Q: The target is RaiA, a ribosome-associated translation inhibitor from a candidate division TA06 bacterium.

Its sequence, possibly one domain of the protein: MKNKLELTARHFDLTDNIRDFVEKKLTKFDKHNKYIINMRMVLEQENNRNHVELTIKTRDTIFSSKDEGYDLYISIDNVVDKMHSQLFKHRELFETRRKSS

The starting minibinder: SPDERELRRLQRQAKREVLEAMRELKRMYASGKYSKEELNKFLAAAHERILAKGNSLSPKNKMKYRKYLQKVMNKEAAKVLDEIAEAERRKRQ

In silico complex, binder last:
């Protein structure tokens, strides 16, 4: 999964701690690996405030989630949780319609 | 549990302190003495100070506290920053 991730930080340097945290959080998408084409997360800090956007391109469509605030790690966690809810709901509908591999 | 009771107490305290910080931010803006950068640094500093009060909580409840604080700060800061933006527009008319 992490070979499908593009992680970009604007106006600050990505630390190993941030990268490790992002990669750990994104492991919840490993079960969707065949469905996911790529993932892009953009971290931006301006005026002491963080903006995080996660975009997942799939065979069906492109999903996006955003969060902002003063706690970067909470914003990363929130965008991943929002994305997981969107993707899970979408795949549940597909899976209930089809049973073949 | 004592940790759950402390979490709820700290959440109530955090909301009061965020609202107090927002009132101070408005006074700082109205004074004309502070730049946009200084106002933003004040908000970030307020967040860090209030965040630190949850450091004694269990890891699980510390995470709940952090998520709560982010939500409250986002909501209340947005209101004040919108008021400031409106005030700045009126100055140009």
């Amino acid at each position: 999964m992490k070979n499908k991730l593009e992680l970009t930080a604007r106006h600050f340097d990505l630390t190993d701690n941030i990268r490790d945290f992002v990669e750990k959080k994104l492991t919840k998408f490993d079960k969707h690996n065949k469905y996911i084409i790529n993932m892009r997360m953009v971290l931006e800090q301006e005026n002491n405030r963080n903006h995080v956007e996660l975009t997942i391109k799939t065979r069906d469509t492109i999903f996006s989630s955003k969060d902002e605030g003063y706690d970067l790690y909470i914003s990363i966690d929130n965008v991943v949780d929002k994305m997981h809810s969107q993707l899970f709901k979408h795949r549940e509908l597909f899976e209930t319609r089809r049973k073949s591999s | 549990s004592p940790d759950e009771r402390e979490l709820r107490r700290l959440q109530r305290q955090a909301k009061r302190e965020v609202l107090e910080a927002m009132r101070e931010l408005k006074r700082m803006y109205a004074s004309g003495k502070y730049s946009k950068e200084e106002l933003n640094k004040f908000l970030a500093a307020a967040h860090e100070r209030i965040l630190a009060k949850g450091n004694s909580l269990s890891p699980k409840n510390k995470m709940k506290y952090r998520k709560y604080l982010q939500k409250v700060m986002n909501k209340e800061a947005a209101k004040v920053l919108d008021e400031i933006a409106e005030a700045e527009r009126r100055k140009r008319q």

Where do they meet?

A: All structures and binding effects here are computed, so none is an experimental result. The target's site combines loop residues N47, N48, Y70 and D71, strand residues R49 and D67 to G69, and a helical surface around I74. The binder's helix 2 lies against the loops, while helix 3 reaches across the strands and helical surface.

Q: What does R66H do?

A: It is predicted to weaken binding greatly. R66, on binder helix 3, forms a salt bridge with target D71 and rests against target I74. Histidine, shorter and mostly neutral, keeps only the packing. Binder Q70 also loses its hydrogen bond to the backbone of target Y70.

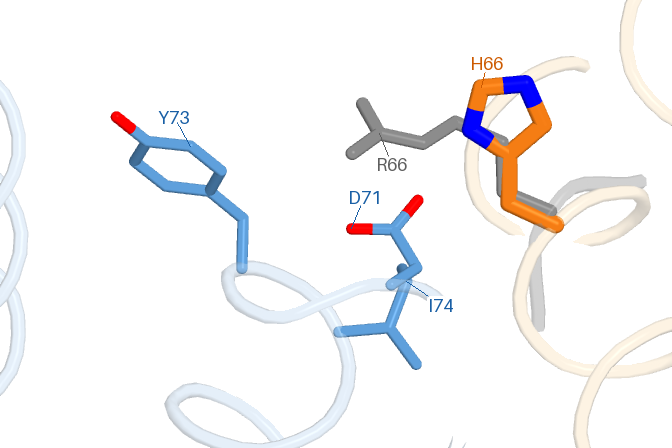
R66H near target D71, Y73 and I74, with the old side chain gray, the new one orange and target residues blue. Here and below, any dashes link polar atoms that lie close in one sampled model; only those that persist from model to model count as bonds in the text.

Q: And R66K/M73F?

A: This candidate is expected to be a much weaker binder. Lysine keeps the charge but not the bridge to target D71. F73, also on helix 3, meets target Y70 as methionine does, yet binder N40, L43 and A44 lose their loop contacts. Either edit could be responsible.

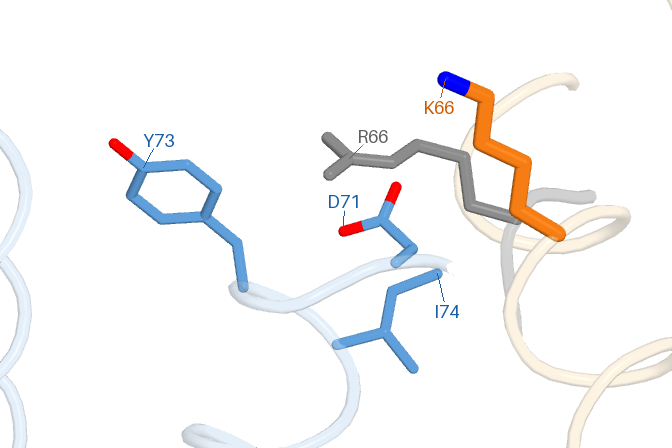
R66K beside target D71, Y73 and I74.

Q: How does H47I/N74R fare?

A: A far weaker binder is expected, with no reliable placement on the target. In the template, still the starting design, H47 on helix 2 leans on target Y70, and N74 on helix 3 hydrogen-bonds to target R49 and the E68 backbone. An arginine might repel R49, but its effect is not isolated.

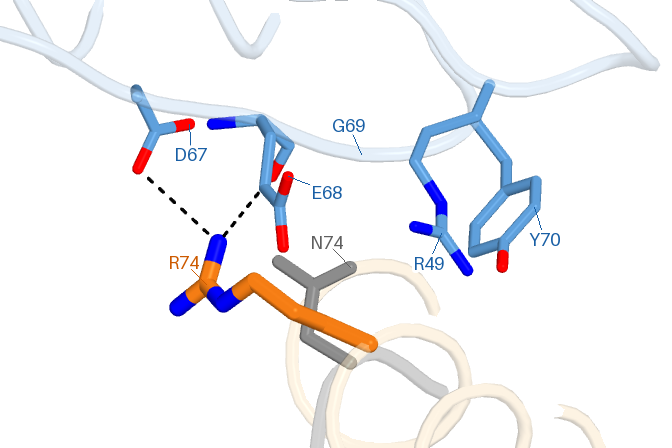
N74R with target R49 and D67 to Y70.

Q: What about M63F?

A: It is predicted to strengthen binding, and this candidate becomes the template. On helix 3, methionine touches only target I74, whereas phenylalanine reaches F21, I74 and D77. The broad ring probably covers this partly hydrophobic patch more fully. Binder K67 also gains a hydrogen bond to target N78.

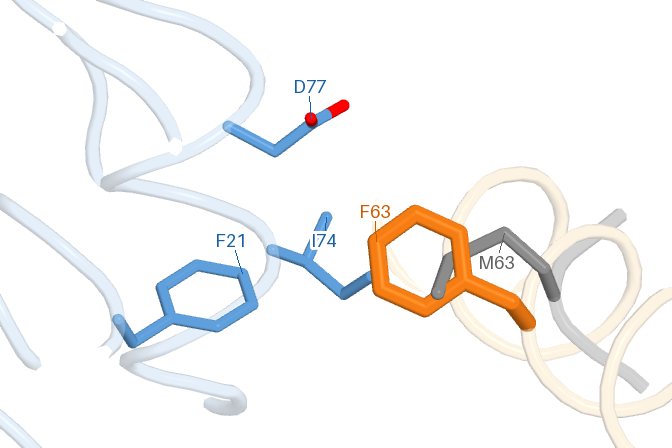
M63F with target F21, I74 and D77.

Q: What happens with N74D?

A: Binding is predicted to weaken sharply. Aspartate makes a salt bridge with target R49, but lacks the amide that lets asparagine donate a hydrogen bond, and the link to the target's E68 backbone disappears. Binder Q70 also loses its bonds to the backbone of target E68 and Y70. The charge pair apparently cannot repay those losses.

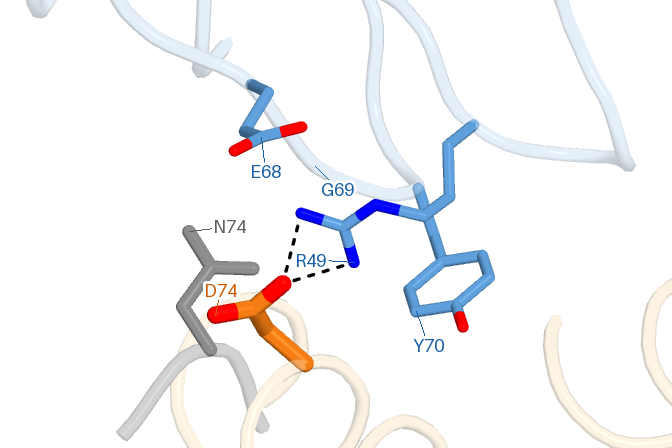
N74D with target R49, E68, G69 and Y70.

Q: And L43I/Q70H?

A: The pair is expected to give a stronger binder, and both edits enter the template. I43, on helix 2, packs against target Y70 as leucine does. On helix 3, H70 keeps glutamine's hydrogen bonds to target D67 and the E68 backbone, plus its packing against G69 and I74. It gives up the bonds to the target's Y70 and D71 backbone, and touches S75 without hydrogen-bonding to it. Binder H47 gains contact with target D71. Fewer hydrogen bonds can thus accompany a better prediction, though neither edit can be credited alone.

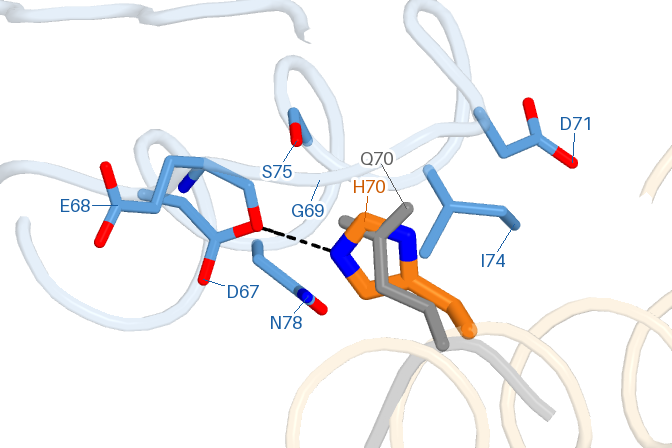
Q70H among target D67, E68, G69, I74 and S75.

Q: What does H47N change?

A: Predicted binding stays about the same, so the template stands. Histidine packs against target Y70 and D71, while asparagine keeps the Y70 contact and hydrogen-bonds to its backbone. The new bond may be offset by losing the D71 contact and that between binder H70 and target S75.

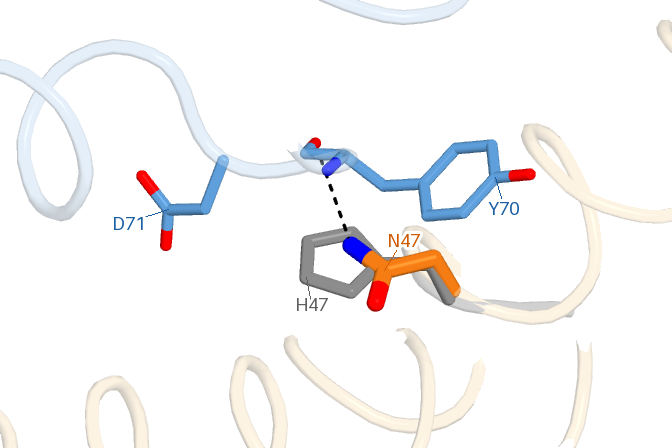
H47N beside target Y70 and D71.

Q: And H47N/S56K?

A: Again, no real change in binding is predicted, and neither edit is kept. Asparagine makes the same exchange of contacts. Position 56 lies in a binder loop, where neither serine nor lysine steadily engages the target.

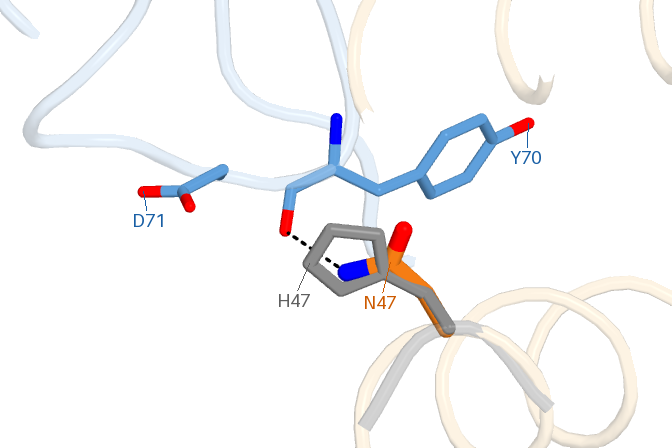
H47N in this candidate, with target Y70 and D71.

Q: What comes of F63R/R66H/H70N/A77L?

A: These helix 3 edits are predicted to weaken binding severely, leaving no dependable pose. They replace the ring over target I74 and D77, the bridge to D71, the histidine bonded to D67 and E68, and a small alanine against Y70. R66H, already costly alone, probably contributes.

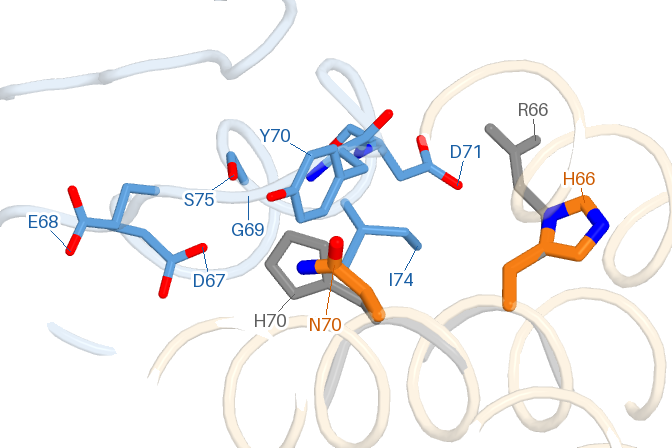
H70N and R66H laid onto the template's pose, near target D67 to D71, I74 and S75.

Q: How about K36L/A44H/H47I/A77D?

A: It is expected to be a much weaker binder. On helix 2, L36 loses lysine's faint contact with target N47, H44 only grazes N48 where alanine packs, and I47 keeps Y70 but not D71. Binder D77 adds a salt bridge to target R49 and a hydrogen bond to Y70, and binder H70 reaches target D71, but binder I43 leaves Y70. The new contacts seem not to compensate for poorer loop packing.

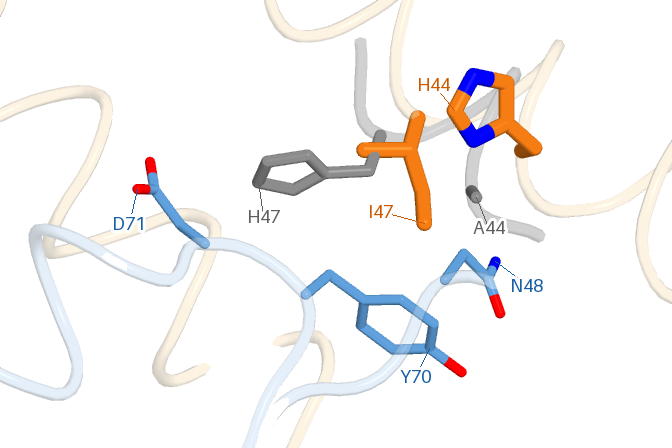
H47I and A44H with target N48, Y70 and D71.

Q: And K36G/N40L/H47L/F63R?

A: Binding is predicted to weaken greatly, and no convincing complex emerges. The template's K36 and N40 lie by target N47, its H47 against Y70 and D71, and its F63 against I74 and D77. Glycine may loosen helix 2, and arginine may suit the hydrophobic I74 poorly, but there are no new contacts to judge by.

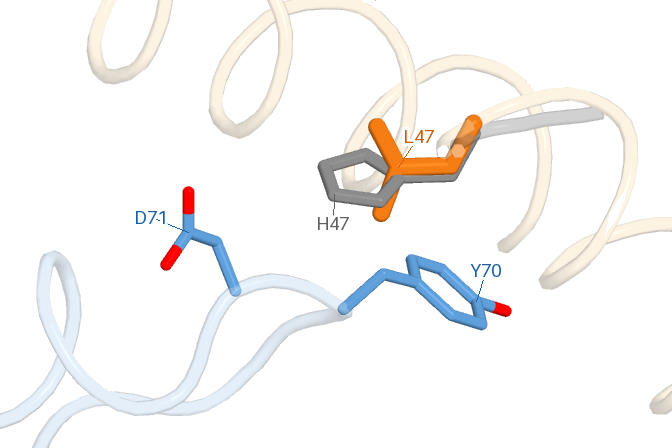
H47L laid onto the template's pose, beside target Y70 and D71.

Q: What does K36R/L51I/R66E/H70M give?

A: A far weaker binder is expected, again with its placement unresolved. Binder K36 and L51 only brush the target, so the other edits are likelier causes. Glutamate would face target D71 with a like charge, and methionine cannot reproduce histidine's hydrogen bonds to target D67 and E68.

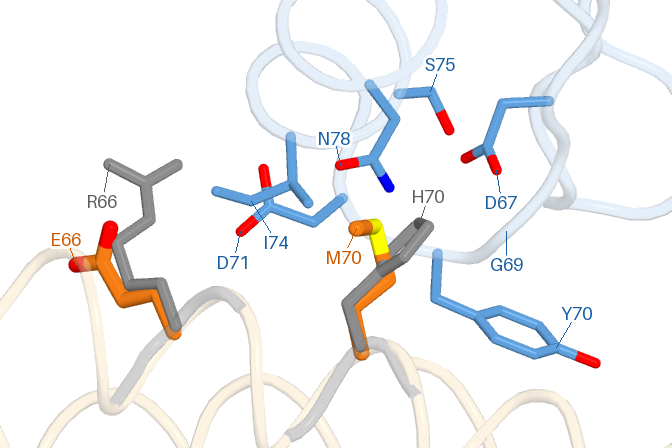
H70M and R66E overlaid on the template's pose, near target D67, G69, D71 and I74.

Q: What about N40Y/K67V?

A: This is predicted to weaken binding substantially. K67, on helix 3, bridges to target D77 and D81, hydrogen-bonds to N78 and lies against I74. Short, uncharged valine holds none of these. Y40 trades packing against target N47 for glancing contacts with N48, Y70 and D71. The pose shifts, binder N74 loses its bond to target R49, and binder H70 leaves target S75.

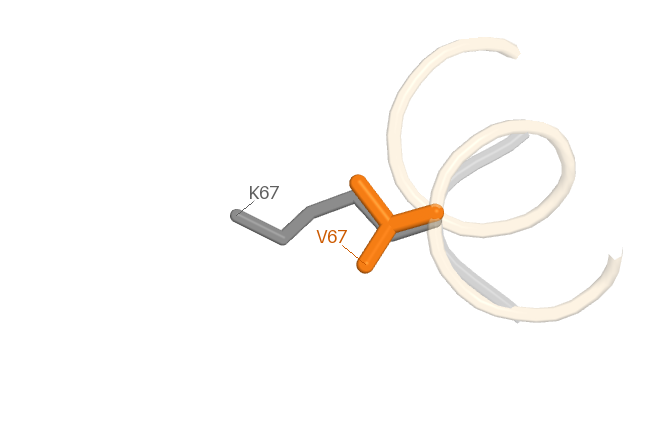
K67V, with the old binder laid onto the new pose and no target residue close enough to draw.

Q: And E17L/H47N/L51A/A78G?

A: This candidate is expected to be a stronger binder and becomes the template. Binder N47 again bonds to the backbone of target Y70, while A51 drops leucine's marginal contact with D71. Binder positions 17, on helix 1, and 78, on helix 3, have no lasting target contact before or after. Since H47N alone changes little, the other edits presumably matter, but the contacts do not explain the gain.

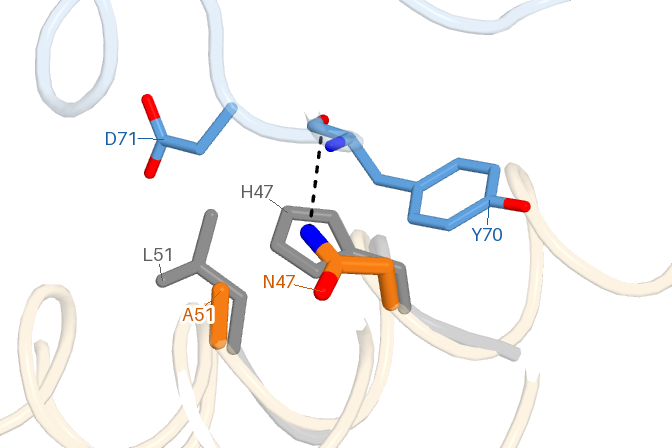
H47N and L51A with target Y70 and D71.

Q: How does F63M/H70N compare?

A: It is predicted to weaken binding. Methionine keeps target I74 but loses F21 and D77, and binder K67 loses its bond to target N78. N70 likewise touches only I74, giving up G69 and the bonds to D67 and E68. Though polar, asparagine may be too short to reach that strand.

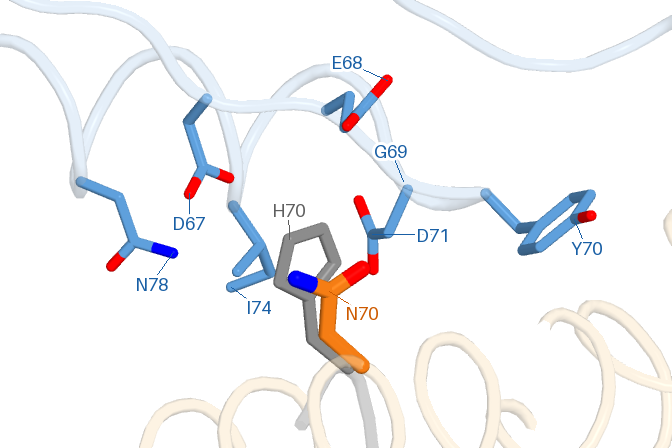
H70N with target D67 to D71, I74 and N78.

Q: And H70S/L81Y?

A: A much weaker binder is expected. Serine also retains only target I74, consistent with a need for reach. Residue 81, on helix 3, skims target Y70 as either leucine or tyrosine. Binder N40 gains hydrogen bonds to target Y70 and the target's N47 backbone, but binder N47 loses its bond to the Y70 backbone, and binder A77 its packing on Y70.

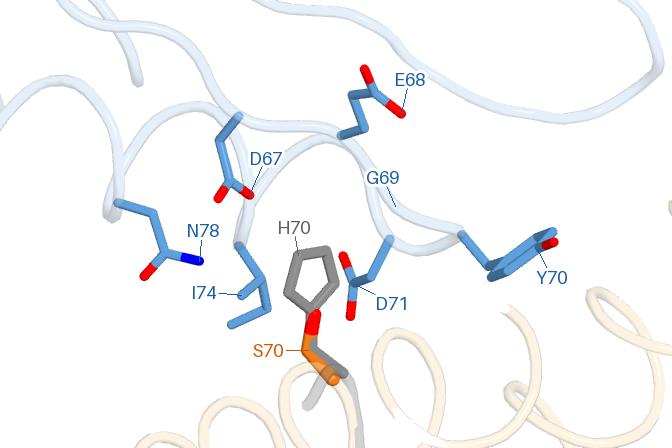
H70S with target D67 to D71, I74 and N78.

Q: Which design comes out best overall?

A: The one carrying E17L/L43I/H47N/L51A/M63F/Q70H/A78G. It is expected to be a much stronger binder than the start, and its interface is modelled with confidence.

Its sequence: SPDERELRRLQRQAKRLVLEAMRELKRMYASGKYSKEELNKFIAAANERIAAKGNSLSPKNKFKYRKYLHKVMNKEAGKVLDEIAEAERRKRQ

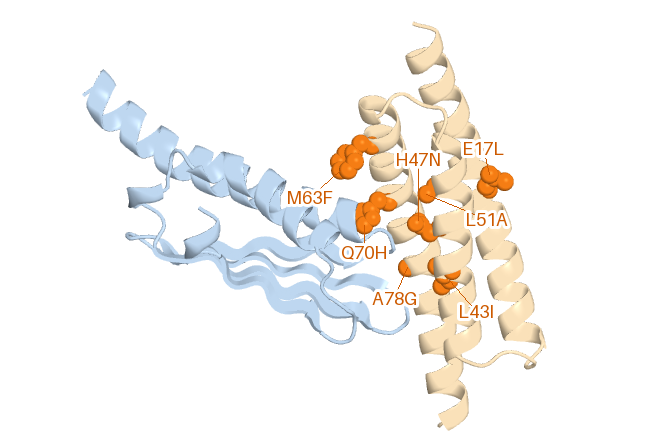
The whole final complex, with the target pale blue, the binder pale orange and side chains that differ from the start as orange spheres.

Q: What does this target want from a binder?

A: On helix 3, the predictions favor an aromatic ring at 63 over target F21 and I74, arginine at 66 for target D71, and lysine at 67 for target D77, N78 and D81. They favor histidine at 70 and asparagine at 74 for hydrogen bonds to the target's strands, including the E68 backbone. Around target Y70, they favor packing by binder I43, M73 and A77, with asparagine or histidine at 47.

They disfavor replacing binder R66, shortening 67 or 70, charging 63 or 74, and putting an aliphatic residue at 47, though much of that evidence comes from combined edits. A new salt bridge appears to be a poor trade when it costs backbone hydrogen bonds or established packing.